# Changing a nanobody against an ArsR/SmtB regulator

The starting design is a 126-residue nanobody that cannot be placed reliably on its target, an ArsR/SmtB family metalloregulatory transcription factor from Actinomycetes. All structures are modeled, so every binding effect is a prediction rather than a measurement.

Target: MAMDRLCVSADIAAGVSPAAALFHSLGDETRLRIVQRLSRGEARVVDLTTELGLAQSTVSKHLACLRGCGLVDYRAEGRQSFYALTRPELMDLLASAEHLLAATGHDVTLRPAGEMR

Starting nanobody: EVQLLESGGGLVQAGDSLRLSCAASGRTSSIYAMGWFRQAPGKEREFVAAINRSGGSTYYADSVKGRFTISRDNAKNTVYLQMNSLKPEDTAIYYCAALVFRLDRFIRDEKFYYYWGQGTQVTVSS

The predicted pose of the binder on its target:
């Protein structure tokens, strides 16, 4: 439904603000791990389930959320769908978040080291 | 931010050759691949050729295979499109584009190219 596509909780109405929807979509540890993996290249759902130790339905739900926010898309090849990040701006946002976290005393890596190559 | 600047377009006759250049500047270390797309009058933009950063993989549209060659000079952050045996059907605006994420399976799909040049006109008269 529209709320599921916007990746908002039941407590946040769809369409409150695109910025709120964006930050809500990124405010999930599992979705951040998926974004990190996709920053290294495309992946099938099965690749994500295997690498992240998650159920297929969980991965699919998170990908639908990220796609609904415009952050990922996919290409079908046969019976498989390969997902990829679509927006380089997302990497800049994550870098800024790392800077902010460091300034507040948290050493968190959101962007894999050296992956900008 | 990455800026792409195409050059080398012009008016030529059928059978002639042209070499297009696309120089990248700015945060060029973020670029995984660069490619060329073209748009003829009244038609949708189409993939022409692409080359990834390693230089080991090149990709071509069927309509240009054997006639066009893409290459790169990593020291200059520049890709070249050598266009031989030009036909009137090659008349188009040629756009350079850059792919940030490592997406070899999507190399022909323009929706995954984030940075775009302004385009350079190639006209091939019969």

Numbering is sequential along each chain, not by an antibody scheme. Each step changes the parent, the best design so far.

## Step 1: D104N, F112R

Problem: The binder's CDR3 residues Asp104 and Phe112 have no established contacts. Would neutralizing one and charging the other strengthen the predicted grip?

Solution: No, it weakens. The variant remains unplaced, so contacts offer no explanation.

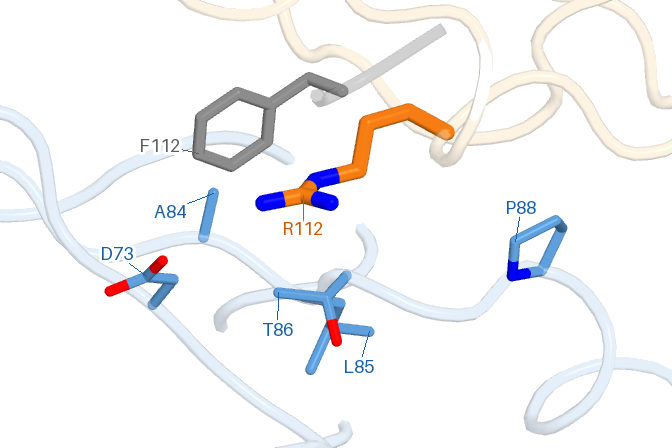
F112R near target Ala84 and Thr86, with the old side chain gray, the new orange and target residues blue. These views use one predicted model apiece and draw its polar contacts as dashes; the text follows the consensus of the predictions, so the two can differ.

## Step 2: F101Y, D109W, F112S, Y114T

Problem: These CDR3 positions also lack known partners. If only predicted improvements qualify, does this set?

Solution: It doesn't; modeled binding goes down, with no dependable pose.

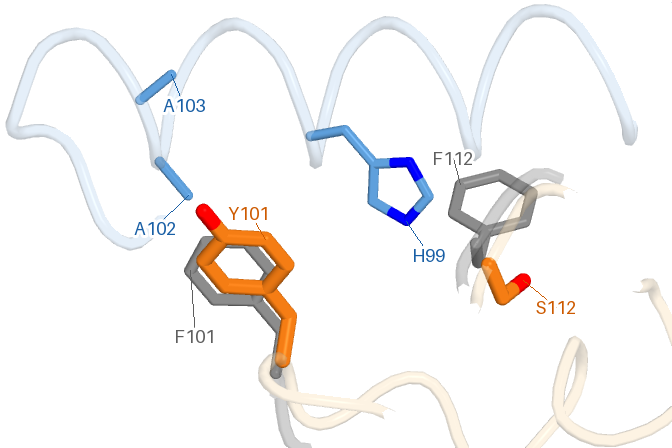
F101Y and F112S with target His99, Ala102 and Ala103.

## Step 3: R105K, K111L

Problem: Assess whether replacing two basic CDR3 residues, both without defined contacts, damages predicted binding.

Solution: It does; binding is expected to suffer, and placement stays uncertain.

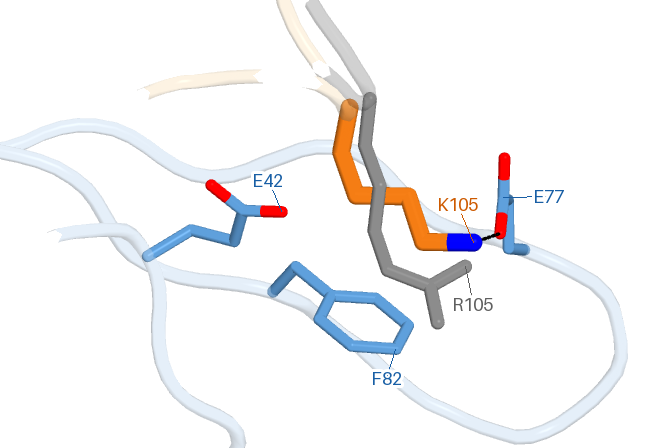
R105K with target Glu42, Glu77 and Phe82.

## Step 4: F101M, D104G, F106M, K111R

Problem: Is this set, which removes two aromatic rings from the unplaced CDR3, neutral for predicted binding?

Solution: No, it is detrimental, and no interface emerges to show why.

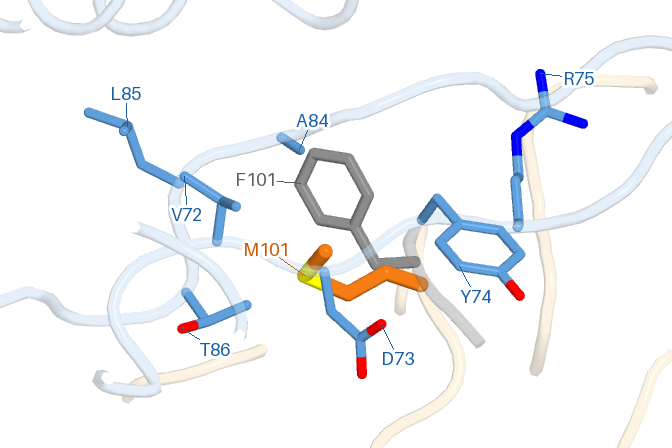
F101M with target Tyr74, Arg75 and Ala84.

## Step 5: R27Y

Problem: The binder's Arg27, in CDR1, has no known partner. Is the variant predicted to bind worse than the parent?

Solution: Yes, worse, again without a trustworthy pose.

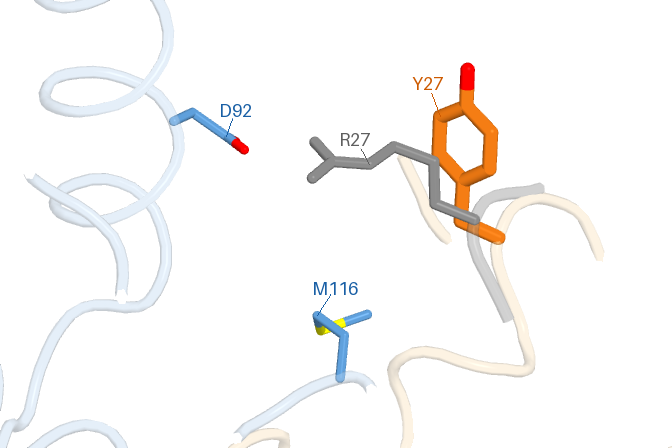
R27Y with target Asp92 and Met116.

## Step 6: F112L

Problem: The binder's Phe112, still unplaced, becomes aliphatic. Is predicted binding weaker or stronger?

Solution: Weaker, for no visible structural reason. The starting design remains the parent.

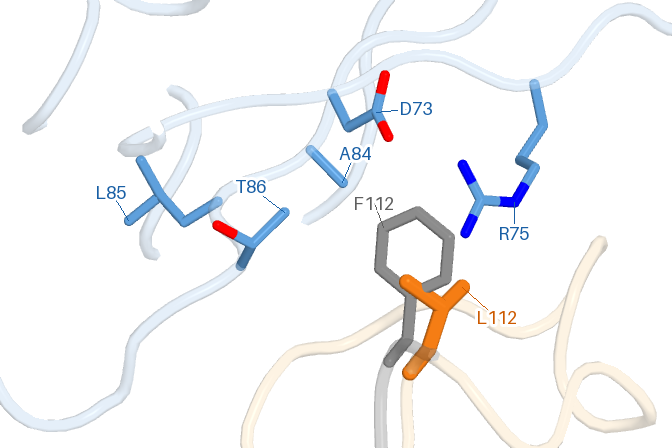
F112L with target Ala84, Leu85 and Thr86.

## Step 7: L103A, R105H

Problem: Would shrinking the binder's Leu103 and Arg105, neither with established contacts, strengthen the predicted grip?

Solution: Yes, greatly, and both changes carry forward. A defined pose appears, with Ala103 grazing target Glu42 and Ala84. His105 hydrogen-bonds to target Glu42, uses its backbone to bond with Glu42 and Arg75, and rests against Glu77 and Phe82. Smaller side chains may let CDR3 settle, though neither change is tested alone.

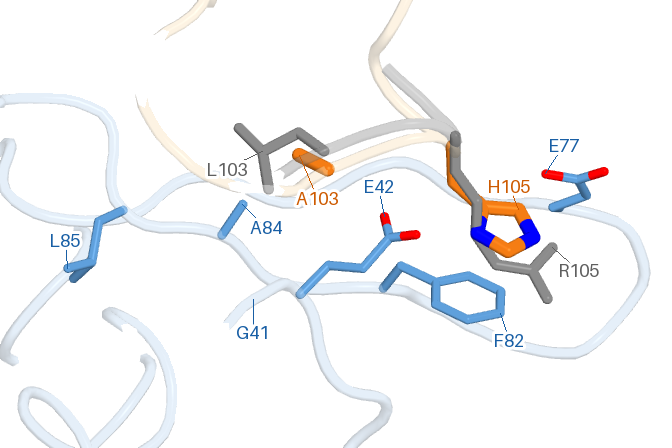
R105H and L103A with target Glu42, Glu77, Phe82 and Ala84.

## Step 8: F101L, R102K, D104R, F106W

Problem: The binder's Phe101 lies against target Leu85, Pro88 and Met91, and Phe106 against Tyr74, Arg75 and Phe82 through Ala84. Its Arg102 and Asp104 make backbone hydrogen bonds with target Glu42. Does replacing all four qualify as a predicted improvement?

Solution: It doesn't; modeled binding falls sharply and the pose dissolves. Disturbing both aromatic anchors is a plausible cause.

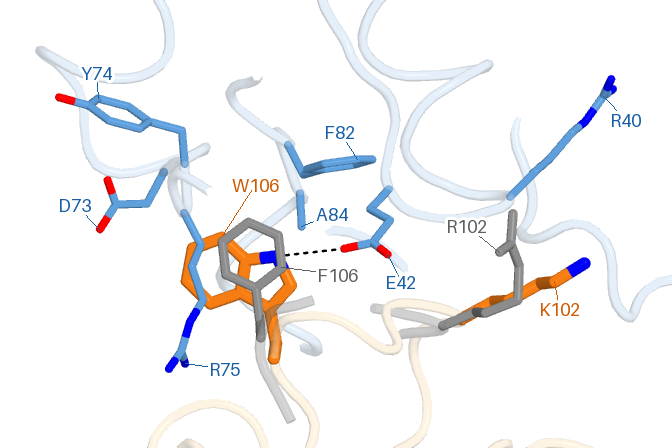
F106W and R102K with target Glu42, Tyr74, Arg75 and Phe82.

## Step 9: S29N, D109L, F112I, Y114K

Problem: The binder's Ser29 (CDR1) and Asp109 make no lasting contact. Phe112 meets target Asp73, Ala84 and Thr86, while Tyr114 meets Arg87 and Pro88 and hydrogen-bonds to Glu89. Assess whether these changes damage predicted binding.

Solution: They don't; it improves, and all four are kept. Lys114 forms a salt bridge with target Asp92 while still touching Pro88. Leu109 and Ile112 brush the area around target Thr86, and Asn29 stays free. The charge pair may help, but credit is shared.

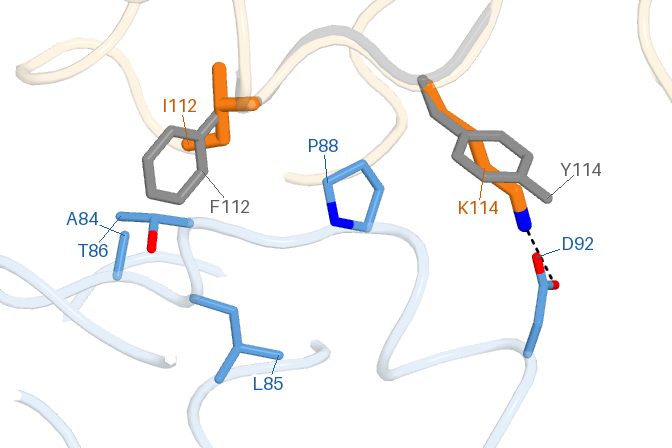
Y114K and F112I with target Thr86, Pro88 and Asp92.

## Step 10: F101W

Problem: The binder's Phe101 now contacts target Gly41, Leu85 and Met91. Is enlarging it neutral for predicted binding?

Solution: No, it is beneficial, and this variant becomes the parent. Trp101 covers target Leu85, Pro88 and Met91 and hydrogen-bonds to the Leu85 backbone. Indole probably suits this hydrophobic patch because it adds both surface and an NH donor. The binder's Arg102 also gains a salt bridge with target Glu42.

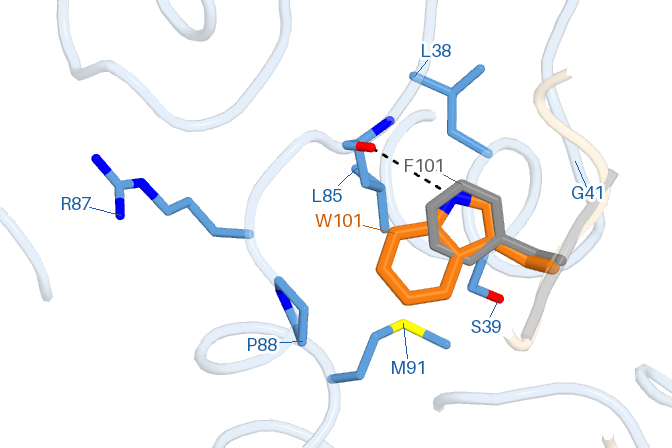
F101W with target Leu85, Pro88 and Met91.

## Step 11: R27M, A103Q, F106Y, L109M

Problem: The binder's Arg27 is free, Ala103 skims target Glu42 and Ala84, Phe106 spans Asp73 to Arg75 and Phe82 to Ala84, and Leu109 leans on Thr86. Is the variant predicted to bind worse?

Solution: Yes, far worse, with no reliable placement. Extra bulk at binder positions 103 and 106 may crowd the interface.

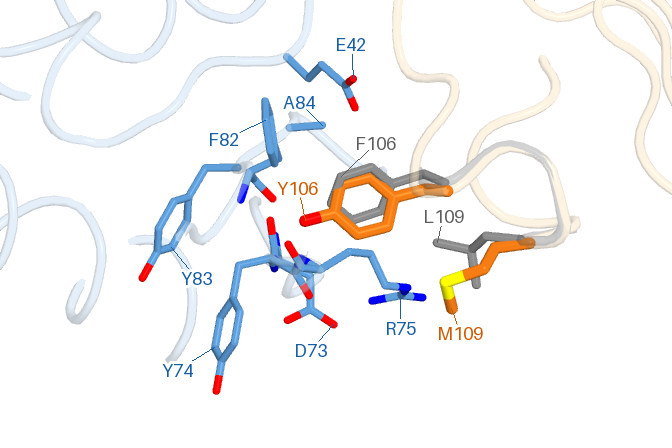
F106Y and L109M with target Tyr74, Arg75 and Phe82.

## Step 12: D104V, F106T

Problem: The binder's Asp104 bonds through its backbone to target Glu42, despite their like charges, and Phe106 lies across the target's strands. Is predicted binding weaker or stronger with both replaced?

Solution: Much weaker, and the pose is lost. Threonine probably cannot cover the ring's broad footprint, although valine may also contribute.

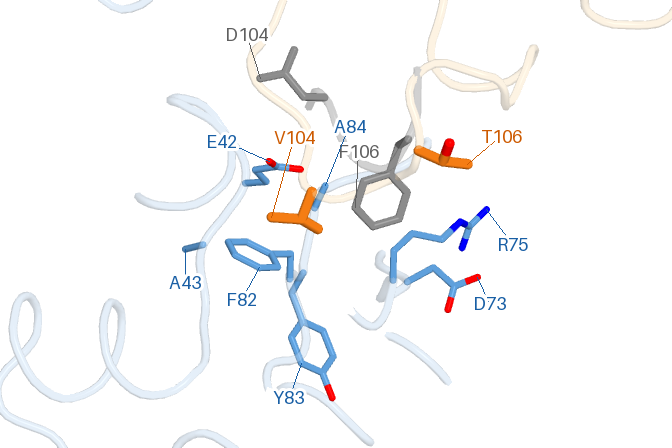
F106T and D104V with target Glu42, Arg75 and Phe82.

## Step 13: R53G, D104W, K111L, K114L

Problem: The binder's Arg53 (CDR2) is free, Asp104 bonds to target Glu42, Lys111 lies against Arg87, and Lys114 pairs with Asp92. Would these changes strengthen the predicted grip?

Solution: No, it weakens greatly, leaving no settled pose. Leu114 cannot form the salt bridge, which is one possible cause among several.

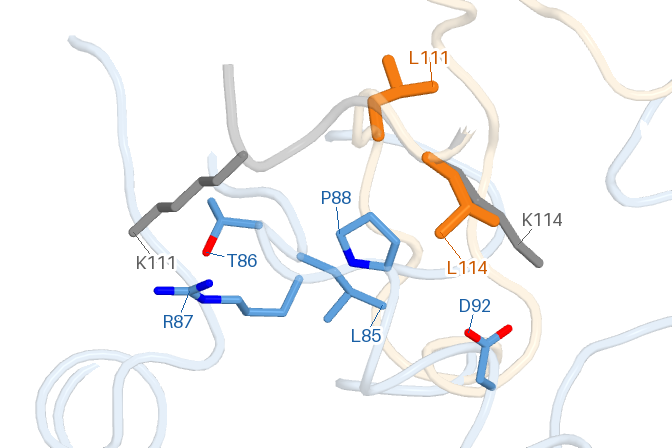
K111L and K114L with target Arg87, Pro88 and Asp92.

## Step 14: K111R

Problem: The binder's Lys111 touches the similarly charged target Arg87. Does arginine qualify as a predicted improvement?

Solution: It doesn't; modeled binding is flat, so lysine stays. Arginine adds a hydrogen bond to target Thr86 but keeps the repulsive pairing, which may limit any gain.

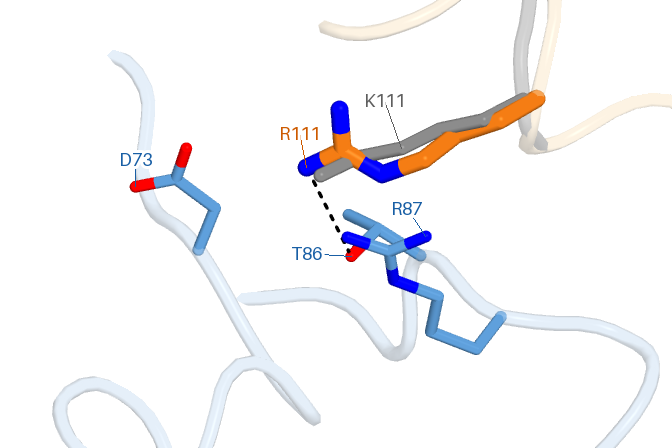
K111R with target Thr86 and Arg87.

## Step 15: L109H

Problem: The binder's Leu109 rests on target Thr86. Assess whether histidine damages predicted binding.

Solution: It does; binding is expected to suffer. His109 only grazes target Arg75, and the binder's Phe106 loses contact with target Phe82 and Tyr83. Leucine may help seat that ring.

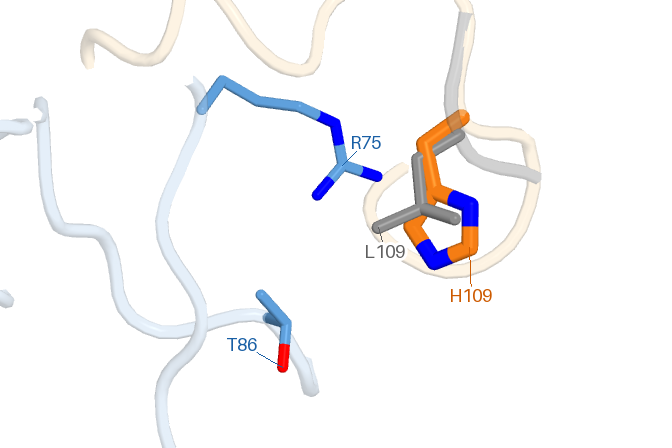
L109H with target Arg75 and Thr86.

## Step 16: R53Y

Problem: The binder's Arg53 has no persistent target contact. Is tyrosine neutral for predicted binding?

Solution: Yes, about neutral, and the parent stands. Tyr53 finds no steady partner either, which likely explains the indifference.

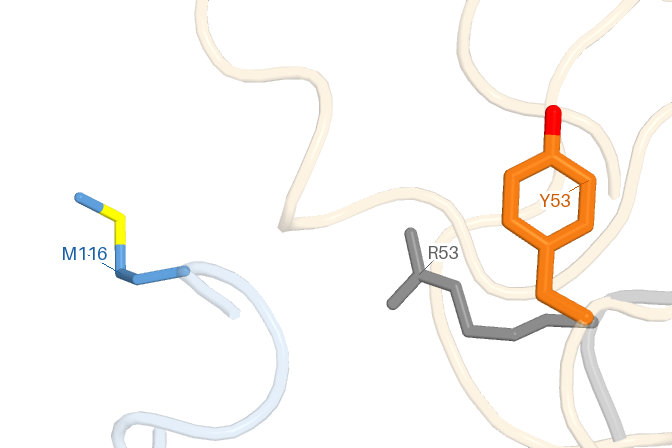
R53Y with target Met116.

## Step 17: W101T, A103R, F106I, Y113I

Problem: The binder's Trp101 and Phe106 hold the target's hydrophobic patch and strands, Ala103 skims target Glu42 and Ala84, and Tyr113 brushes Pro88. Is the variant predicted to bind worse?

Solution: Yes, far worse, and its placement becomes uncertain. Removing both anchoring rings is a likely reason.

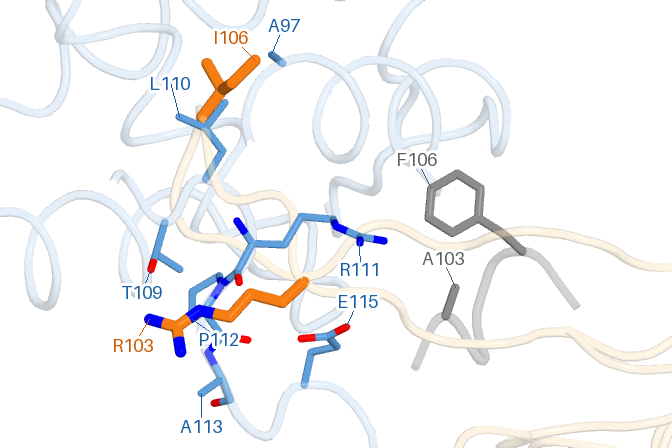
F106I and A103R with target Leu110, Arg111 and Pro112.

## Step 18: F106Y

Problem: The binder's Phe106 contacts target Asp73 to Arg75, Phe82 to Ala84, and Thr86. With one added hydroxyl, is predicted binding weaker or stronger?

Solution: Much weaker. Tyr106 hydrogen-bonds to the backbone of target Asp73, Tyr74, Arg75 and Phe82, but stops packing against Phe82 and Tyr83. The binder also loses Asp104's bond to target Glu42 and Leu109's contact with Thr86. The site seems to fit phenylalanine so closely that even a bonded hydroxyl disturbs the loop. This change alone could account for step 11.

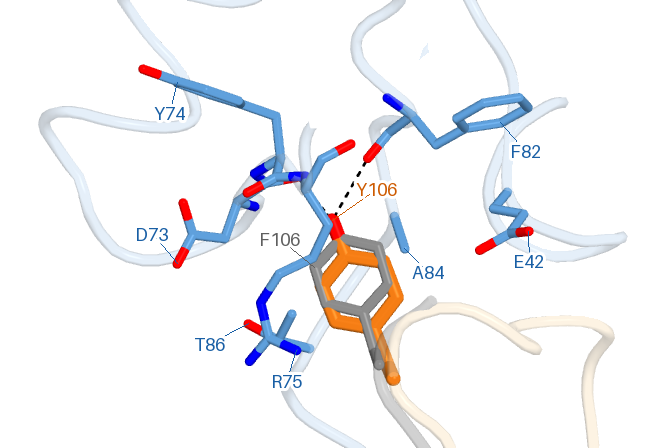
F106Y with target Asp73, Tyr74, Arg75 and Phe82.

## What this target wants

The best design comes from step 10 and carries S29N, F101W, L103A, R105H, D109L, F112I and Y114K. It has a confidently modeled interface and is predicted to bind far better than the start.

Final nanobody: EVQLLESGGGLVQAGDSLRLSCAASGRTNSIYAMGWFRQAPGKEREFVAAINRSGGSTYYADSVKGRFTISRDNAKNTVYLQMNSLKPEDTAIYYCAALVWRADHFIRLEKIYKYWGQGTQVTVSS

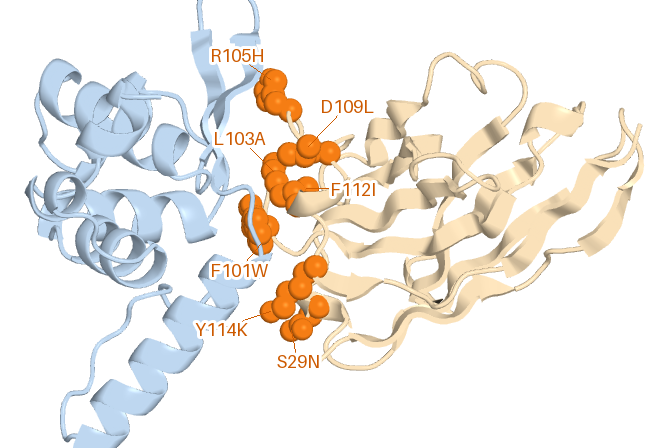
The final complex, with the target pale blue, the binder pale orange and changed side chains as orange spheres.

The predictions favor an interface carried by CDR3 and anchored by two binder rings: Trp101 on target Leu85, Pro88 and Met91, and Phe106 across the target's strands. Between them, the binder's Arg102, Asp104 and His105 hydrogen-bond to target Glu42, with a small Ala103 alongside. Aliphatic Leu109 and Ile112 cover target Thr86, and positive Lys114 pairs with target Asp92. Support for positions 103, 105, 112 and 114 comes from combined changes.

The predictions argue against histidine at binder position 109 and, above all, against replacing Phe106, since every variant that does so fares worse. Extra hydrogen bonds are not expected to help when they come at the cost of close packing.